User: The target is a GCN5-related N-acetyltransferase.

Target sequence: MIREMDISDYSQVIELWSQTEAMLLRDADSRENIGKYLERNPNLSFVALDGDIIVGAILVGTDGRRGYVQHLAVDSICRGKGIGAKLISSEVDALEKMGIAKTHLFVANENLNAQSFYEKLGWFPRDEVRMFSFNSSDSGNV

Starting binder sequence: SLEAQVAKILESFDILIEVAEDEGNDKQVAIIKEKKAKFEKKAAAGATQDELDFYKAVLRREAYHLKKAGVSDGNMELIKKVARLLQ

Predicted starting complex, target first:
């Protein structure tokens, strides 16, 4: 069962993300900051449930022009059952209803499995661009 | 109280380790023992309520994994006891 993510899901969601390989959790992923993110981006993030257990989660937002997938995770024992594809479909549909037709995400170059997953769903790489970041803070976990 | 929650979390770890051992699930035994050790360090340093809630989520997921791997009726009753301890 897939439903919209709510801040009451935080403990299970952060736990799922913390056990997910290649997932880096930052200060932006605190309960307070995820709560602010969900308030800014209503109806765009989803969880997949098996009974009371969150077995998949996707965090999604928009700047009004493009969508962004921030965190997608599926419990390792539930992979290969189409849960990731259903979570992606849910956010694509939600963004489309807002008139947003293009969504971005970032995948590490060495994460070939994630790249293959997205390509099979019709996503495509943008090798013509390079990401640049700036940290305005000395905090160790920006 | 935070002390009562710590005791219930430790008991729950021990129950799930016993279930995993009895089922011969060596991978889960190692995983649950490592997570218990991390929790013990956190509890010794003074765990916050948010940290206790995180470890309750850890235990619920480990119980879910054990159930999905298949357990005896006796071990299912132990998993149900964990669910009650974590309420």
């Amino acid at each position: 069962m897939i439903r919209e993510m709510d801040i009451s899901d935080y403990s299970q969601v952060i736990e799922l993300w913390s056990q997910t390989e290649a997932m880096l959790l930052r200060d932006a992923d605190s309960r307070e900051n995820i709560g602010k993110y969900l308030e800014r981006n209503p109806n765009l993030s989803f969880v997949a449930l098996d009974g009371d257990i969150i077995v998949g989660a996707i965090l999604v937002g928009t700047d009004g022009r493009r969508g962004y997938v921030q965190h997608l995770a599926v419990d390792s024992i539930c992979r290969g059952k189409g849960i990731g594809a259903k979570l992606i479909s849910s956010e694509v549909d939600a963004l489309e209803k807002m008139g947003i037709a293009k969504t971005h995400l970032f995948v590490a170059n060495e994460n070939l499995n994630a790249q293959s997953f997205y390509e099979k769903l019709g996503w495509f790489p943008r090798d013509e661009v390079r990401m640049f970041s700036f940290n305005s803070s000395d905090s160790g976990n920006v | 109280s935070l002390e009562a929650q710590v005791a219930k979390i430790l008991e729950s770890f021990d129950i799930l380790i016993e279930v995993a051992e009895d089922e011969g699930n060596d991978k889960q035994v190692a995983i649950i023992k490592e997570k218990k050790a991390k929790f013990e360090k956190k509890a010794a340093a003074g765990a916050t309520q948010d940290e206790l809630d995180f470890y309750k989520a850890v235990l619920r997921r480990e119980a879910y994994h054990l159930k999905k791997a298949g357990v005896s009726d006796g071990n299912m009753e132990l998993i149900k006891k964990v669910a009650r301890l974590l309420q």

Reply: Every structure and binding effect discussed here is predicted by computation, not measured.

User: With the starting binder as the baseline, how does the mutant R60K/R61I/K68R fare?

Reply: It is predicted to bind far worse, and has no reliable docked pose. All three positions lie on the binder's third helix. In the baseline, R61 forms salt bridges with target E15 and D75, hydrogen-bonds to the backbone of I54 and rests against E15 and L16. Binder K68 pairs with target D50 and leans on I77, while R60 only grazes target I53. Isoleucine cannot supply R61's polar bonds, making it the likeliest cause, though the three substitutions are not separated here.

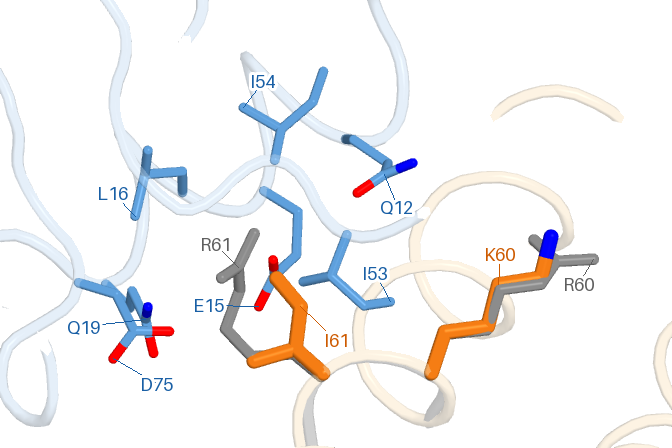
R61I and R60K overlaid on the baseline pose, with old side chains gray, new ones orange, and target residues including E15, I53 and D75 blue. Dashes in these pictures mark polar contacts in a single prediction; only those that persist from model to model count as bonds in the text.

User: What about F54E/A57T/H65K?

Reply: Predicted affinity decreases sharply, and the placement becomes uncertain. Binder F54 and A57 normally sit against a target helix, F54 on I14, E15 and S18, and A57 on Q12 and E15. Binder H65 hydrogen-bonds to target D75 and touches I77. A glutamate beside target E15 could be repelled, and lysine may not reproduce histidine's fit, but any of the three could contribute.

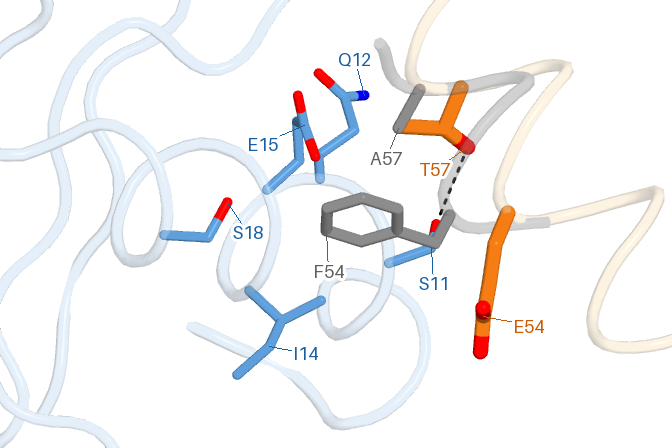
A57T and F54E with target Q12, I14, E15 and S18.

User: And D53L/A57E/R61A?

Reply: The calculation strongly disfavors it and finds no dependable pose. Alanine removes binder R61's salt bridges, and A57E puts a negative charge near target E15. Binder D53 had only brushed target S11. The charge changes look unsuited to this acidic surface, but that is an inference from a combined mutant.

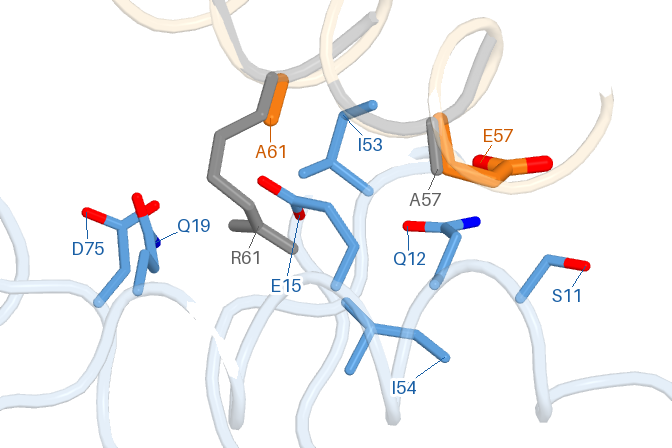
R61A and A57E overlaid on the baseline pose, with target Q12, E15 and D75.

User: What does D53L do alone?

Reply: Its predicted effect is strongly negative, again without a trustworthy pose. The faint contact between binder D53 and target S11 does not explain this. It does show that the previous result cannot simply be blamed on R61A or A57E.

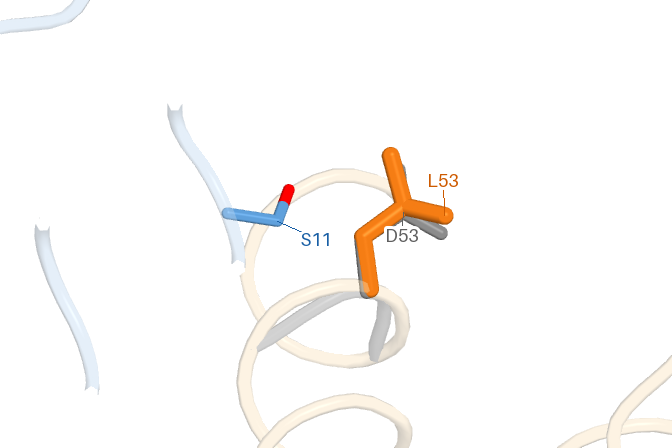
D53L overlaid on the baseline pose, with target S11.

User: How does R61H compare with the baseline?

Reply: It is predicted to bind much worse, and cannot be placed with confidence. Histidine is shorter than arginine and mostly uncharged at neutral pH, so it probably cannot span target E15 and D75 while also reaching the I54 backbone. This single substitution shows how much the modelled complex depends on binder R61.

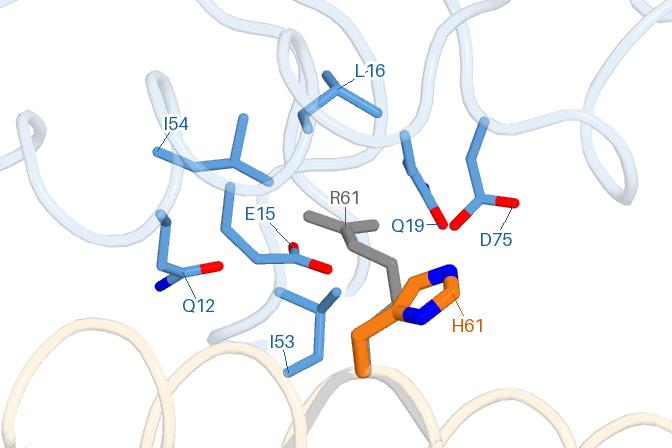
R61H overlaid on the baseline pose, with target E15, L16, I54 and D75.

User: What happens with E62Q?

Reply: Predicted affinity increases, and this mutant becomes the baseline. Position 62 is on the binder's third helix, but neither residue makes a lasting contact with the target, so contacts do not account for the gain. Removing a negative charge next to binder R61 might ease the approach to the acidic target patch.

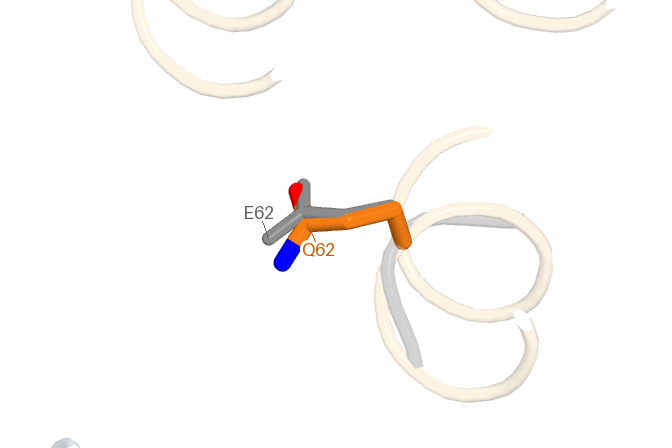
E62Q, with no target residue close enough to be drawn.

User: On that baseline, what does A57E/V58F/R61Q do?

Reply: It is heavily disfavored by the calculation, with no convincing pose. Binder A57, V58 and R61 all contact target E15. The mutant surrounds that glutamate with a like charge, a bulky ring and a neutral amide in place of its salt-bridge partner. Repulsion, crowding and lost pairing are all plausible causes.

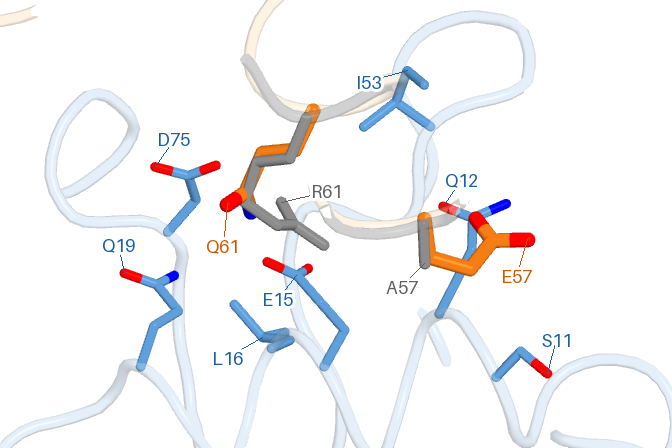
R61Q and A57E overlaid on the baseline pose, with target Q12, E15 and D75.

User: What is the prediction for R61Y/Y64H/H65I?

Reply: Predicted affinity falls steeply, and no pose is reliable. Binder Y64 hydrogen-bonds to target D50 and lies across I53, V55, I77 and C78, a largely hydrophobic patch that the smaller histidine would probably cover less well. The other two substitutions remove the groups that bond to target D75. Their individual shares are unknown.

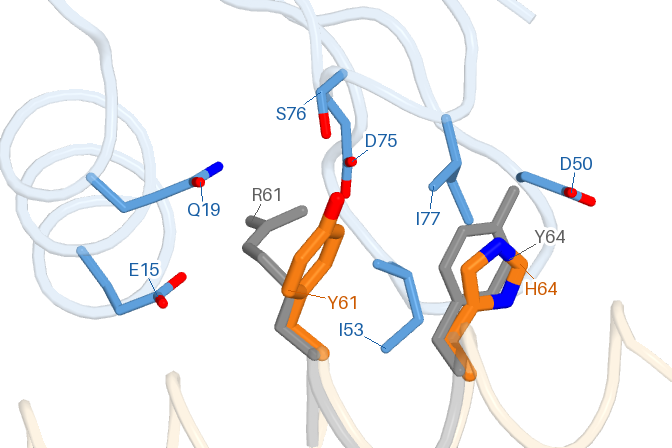
R61Y and Y64H overlaid on the baseline pose, with target E15, D50, I53, D75 and I77.

User: And R61Y by itself?

Reply: This too is predicted to bind far worse, with the docking left unresolved. Tyrosine is large and can donate a hydrogen bond, but cannot form salt bridges with target E15 and D75. Together with R61H, this suggests that the site needs arginine's positive charge and flexible reach.

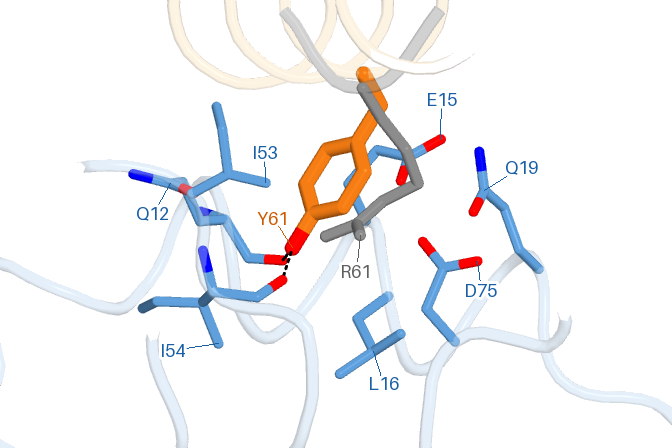
R61Y with target E15, L16, I54 and D75.

User: How about A57I/H65F/K68R?

Reply: The predicted effect is large and negative, and no confident pose remains. Phenylalanine cannot make binder H65's hydrogen bond to target D75, and isoleucine may crowd target Q12 and E15. K68R keeps the charge that pairs with target D50, but appears only in combinations, so its own effect is unknown.

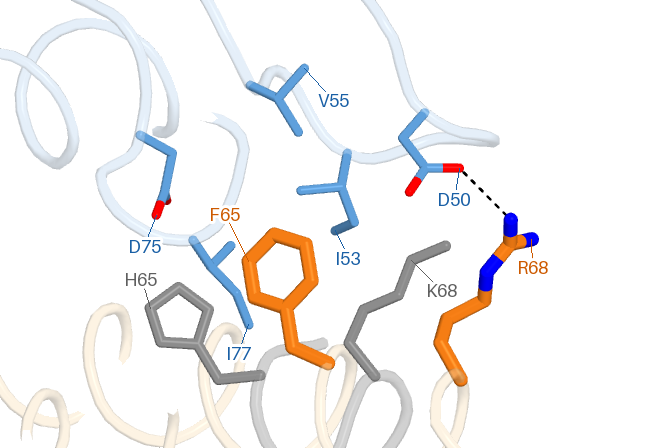
H65F and K68R with target D50, D75 and I77.

User: What does F54T do?

Reply: Predicted affinity is about the same, so the baseline stays. Threonine still rests against target E15 but gives up phenylalanine's contacts with I14 and S18. The aromatic ring therefore seems dispensable at this binder position.

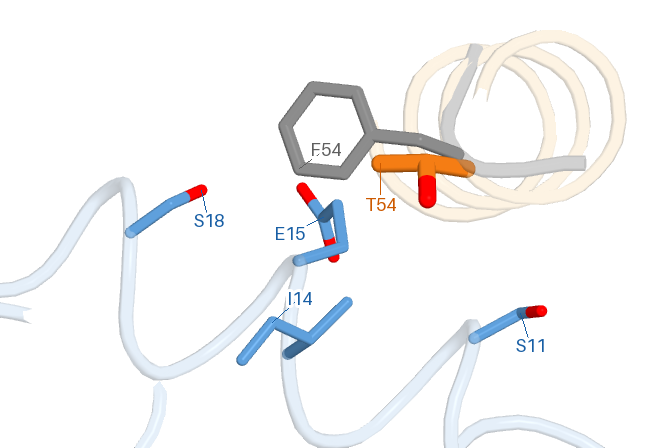
F54T with target I14, E15 and S18.

User: And A57N?

Reply: The calculation is essentially indifferent to it, and it is not carried forward. Asparagine keeps alanine's contacts with target Q12 and E15 and adds a hydrogen bond to the backbone of S11. That bond may only repay the cost of taking the amide out of water. It does show that binder position 57 has room for more than a methyl group.

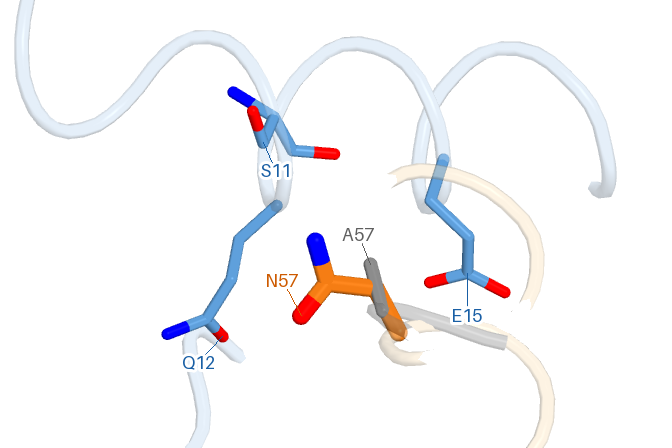
A57N with target S11, Q12 and E15.

User: What is the outcome of F54A?

Reply: It is predicted to bind worse. Alanine loses target I14 and S18 and scarcely reaches E15. Since threonine loses the same two neighbors without penalty, what seems to matter at binder position 54 is enough side chain to stay against target E15.

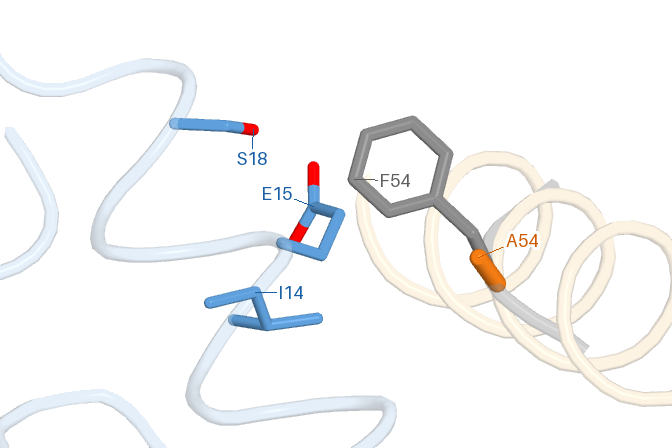
F54A with target I14, E15 and S18.

User: How does D50A/D53N/R61N fare?

Reply: Predicted affinity drops greatly, leaving no credible pose. In this baseline, the binder's own D50 forms a salt bridge with target R31, and binder D53 lightly touches target S11 and R31. Alanine removes that bridge, while asparagine at 61 cannot pair ionically with target E15 and D75. The single substitutions at 61 suggest that R61N could be enough, though the others may contribute.

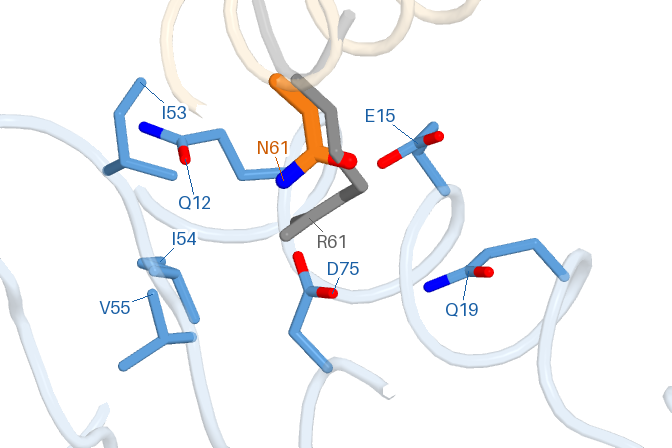
R61N overlaid on the baseline pose, with target E15, I54 and D75.

User: What about H65D?

Reply: The calculation disfavors it by a wide margin and gives no secure placement. Binder H65 hydrogen-bonds to target D75 and lies against both D75 and I77. Aspartate would set one carboxylate against another and offer less surface to I77, which probably explains the loss.

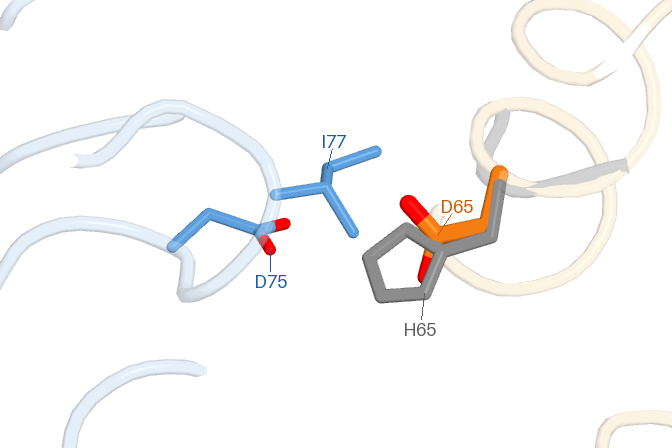
H65D overlaid on the baseline pose, with target D75 and I77.

User: And D53E/V58A/R61Y?

Reply: It is predicted to bind much worse, with no dependable pose. D53E keeps the binder's charge near target S11 and R31, and V58A shortens a side chain resting on target E15. R61Y already has a comparable predicted effect alone, so this mutant says little about the other two.

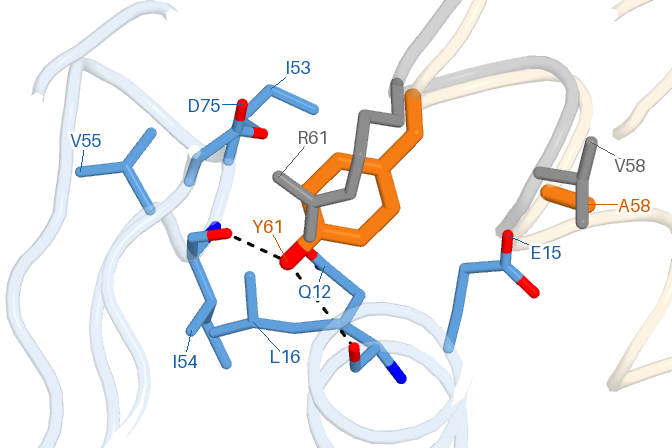
R61Y and V58A with target E15, L16, I54 and D75.

User: What does Q28A/Y55F/R60N do?

Reply: The predicted effect is positive, and this mutant becomes the baseline, retaining E62Q. Binder positions 28, on the second helix, and 55, on the third, have no persistent target contact before or after. N60 just grazes target I53, as R60 did. The contacts leave the gain unexplained. A change in the binder's own helix stability or packing is possible, but no one substitution can be credited.

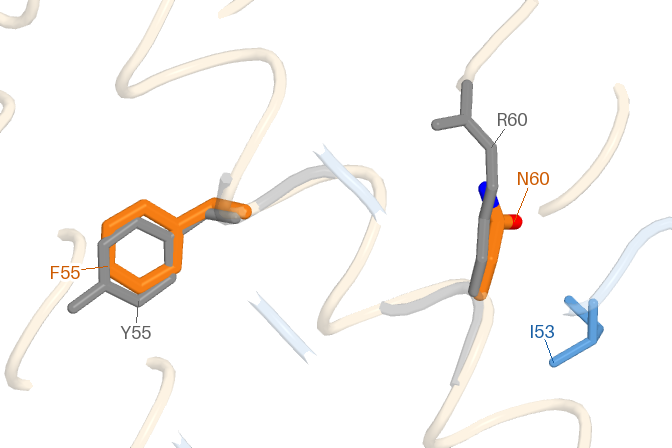
R60N and Y55F with target I53.

User: How does A57G compare with that baseline?

Reply: Predicted affinity decreases greatly. Alanine sits against target Q12 and E15, whereas glycine loses Q12 and hardly touches E15. Glycine also tends to destabilize helices. Given that asparagine is tolerated, binder position 57 appears to need a side chain to fill this space, support the helix, or both.

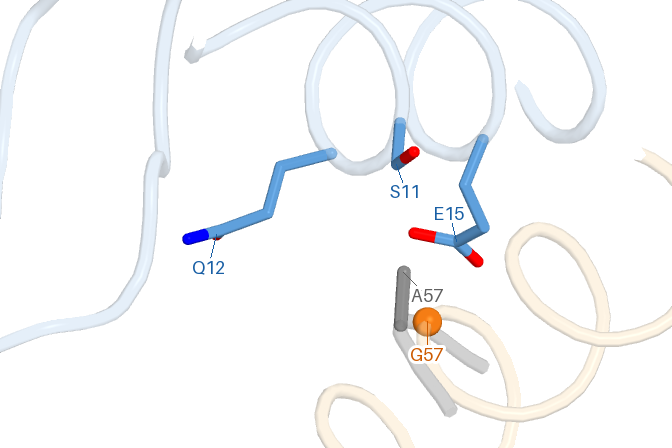
A57G with target S11, Q12 and E15.

User: And Y64D?

Reply: It is predicted to bind far worse, and no reliable pose is found. Binder Y64 uses its ring to cover target I53, V55, I77 and C78 and its hydroxyl to bond with target D50. Aspartate would likely leave that patch uncovered and repel D50.

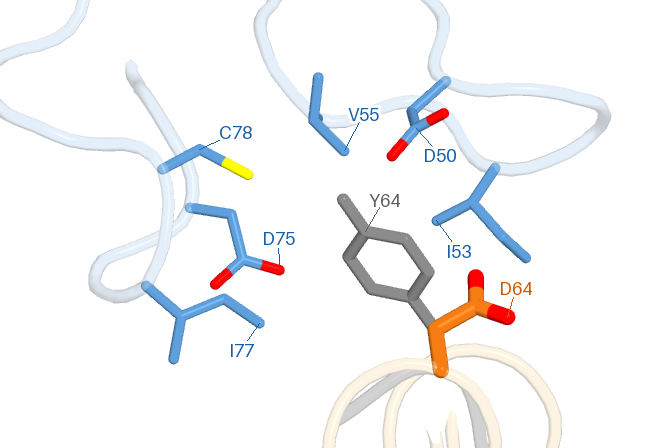
Y64D overlaid on the baseline pose, with target D50, I53, V55, I77 and C78.

User: Which design is best overall?

Reply: The one carrying Q28A/Y55F/R60N/E62Q. It is predicted to bind far better than the starting binder, with a confidently modelled interface. Its main contacts are the same as at the start, and all four substitutions lie at positions with little or no target contact.

Final binder sequence: SLEAQVAKILESFDILIEVAEDEGNDKAVAIIKEKKAKFEKKAAAGATQDELDFFKAVLNRQAYHLKKAGVSDGNMELIKKVARLLQ

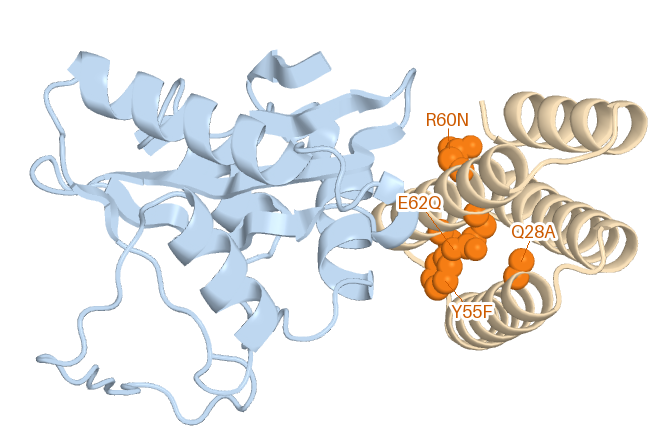
The final complex, with the target pale blue, the binder pale orange and the side chains that differ from the start as orange spheres.

User: What does this target want from a binder?

Reply: The predictions favor one helical face that meets the target's acidic residues with positive charges and hydrogen-bond donors while covering the hydrophobic patch beside them. On the binder, that means arginine at 61 for target E15 and D75, tyrosine at 64 for target D50 and the patch around I53, V55 and I77, and histidine at 65 for target D75. Binder K68 pairs with target D50 and V58 rests on target E15, though neither is varied alone.

Along the target helix there is more freedom: binder position 54 accepts phenylalanine or threonine, and 57 accepts alanine or asparagine. The predictions disfavor trimming these to alanine and glycine respectively, replacing R61, putting aspartate at 64 or 65, and putting leucine at 53 despite its slight contact. They favor keeping the contact face intact and refining the positions around it, as with a neutral glutamine at 62.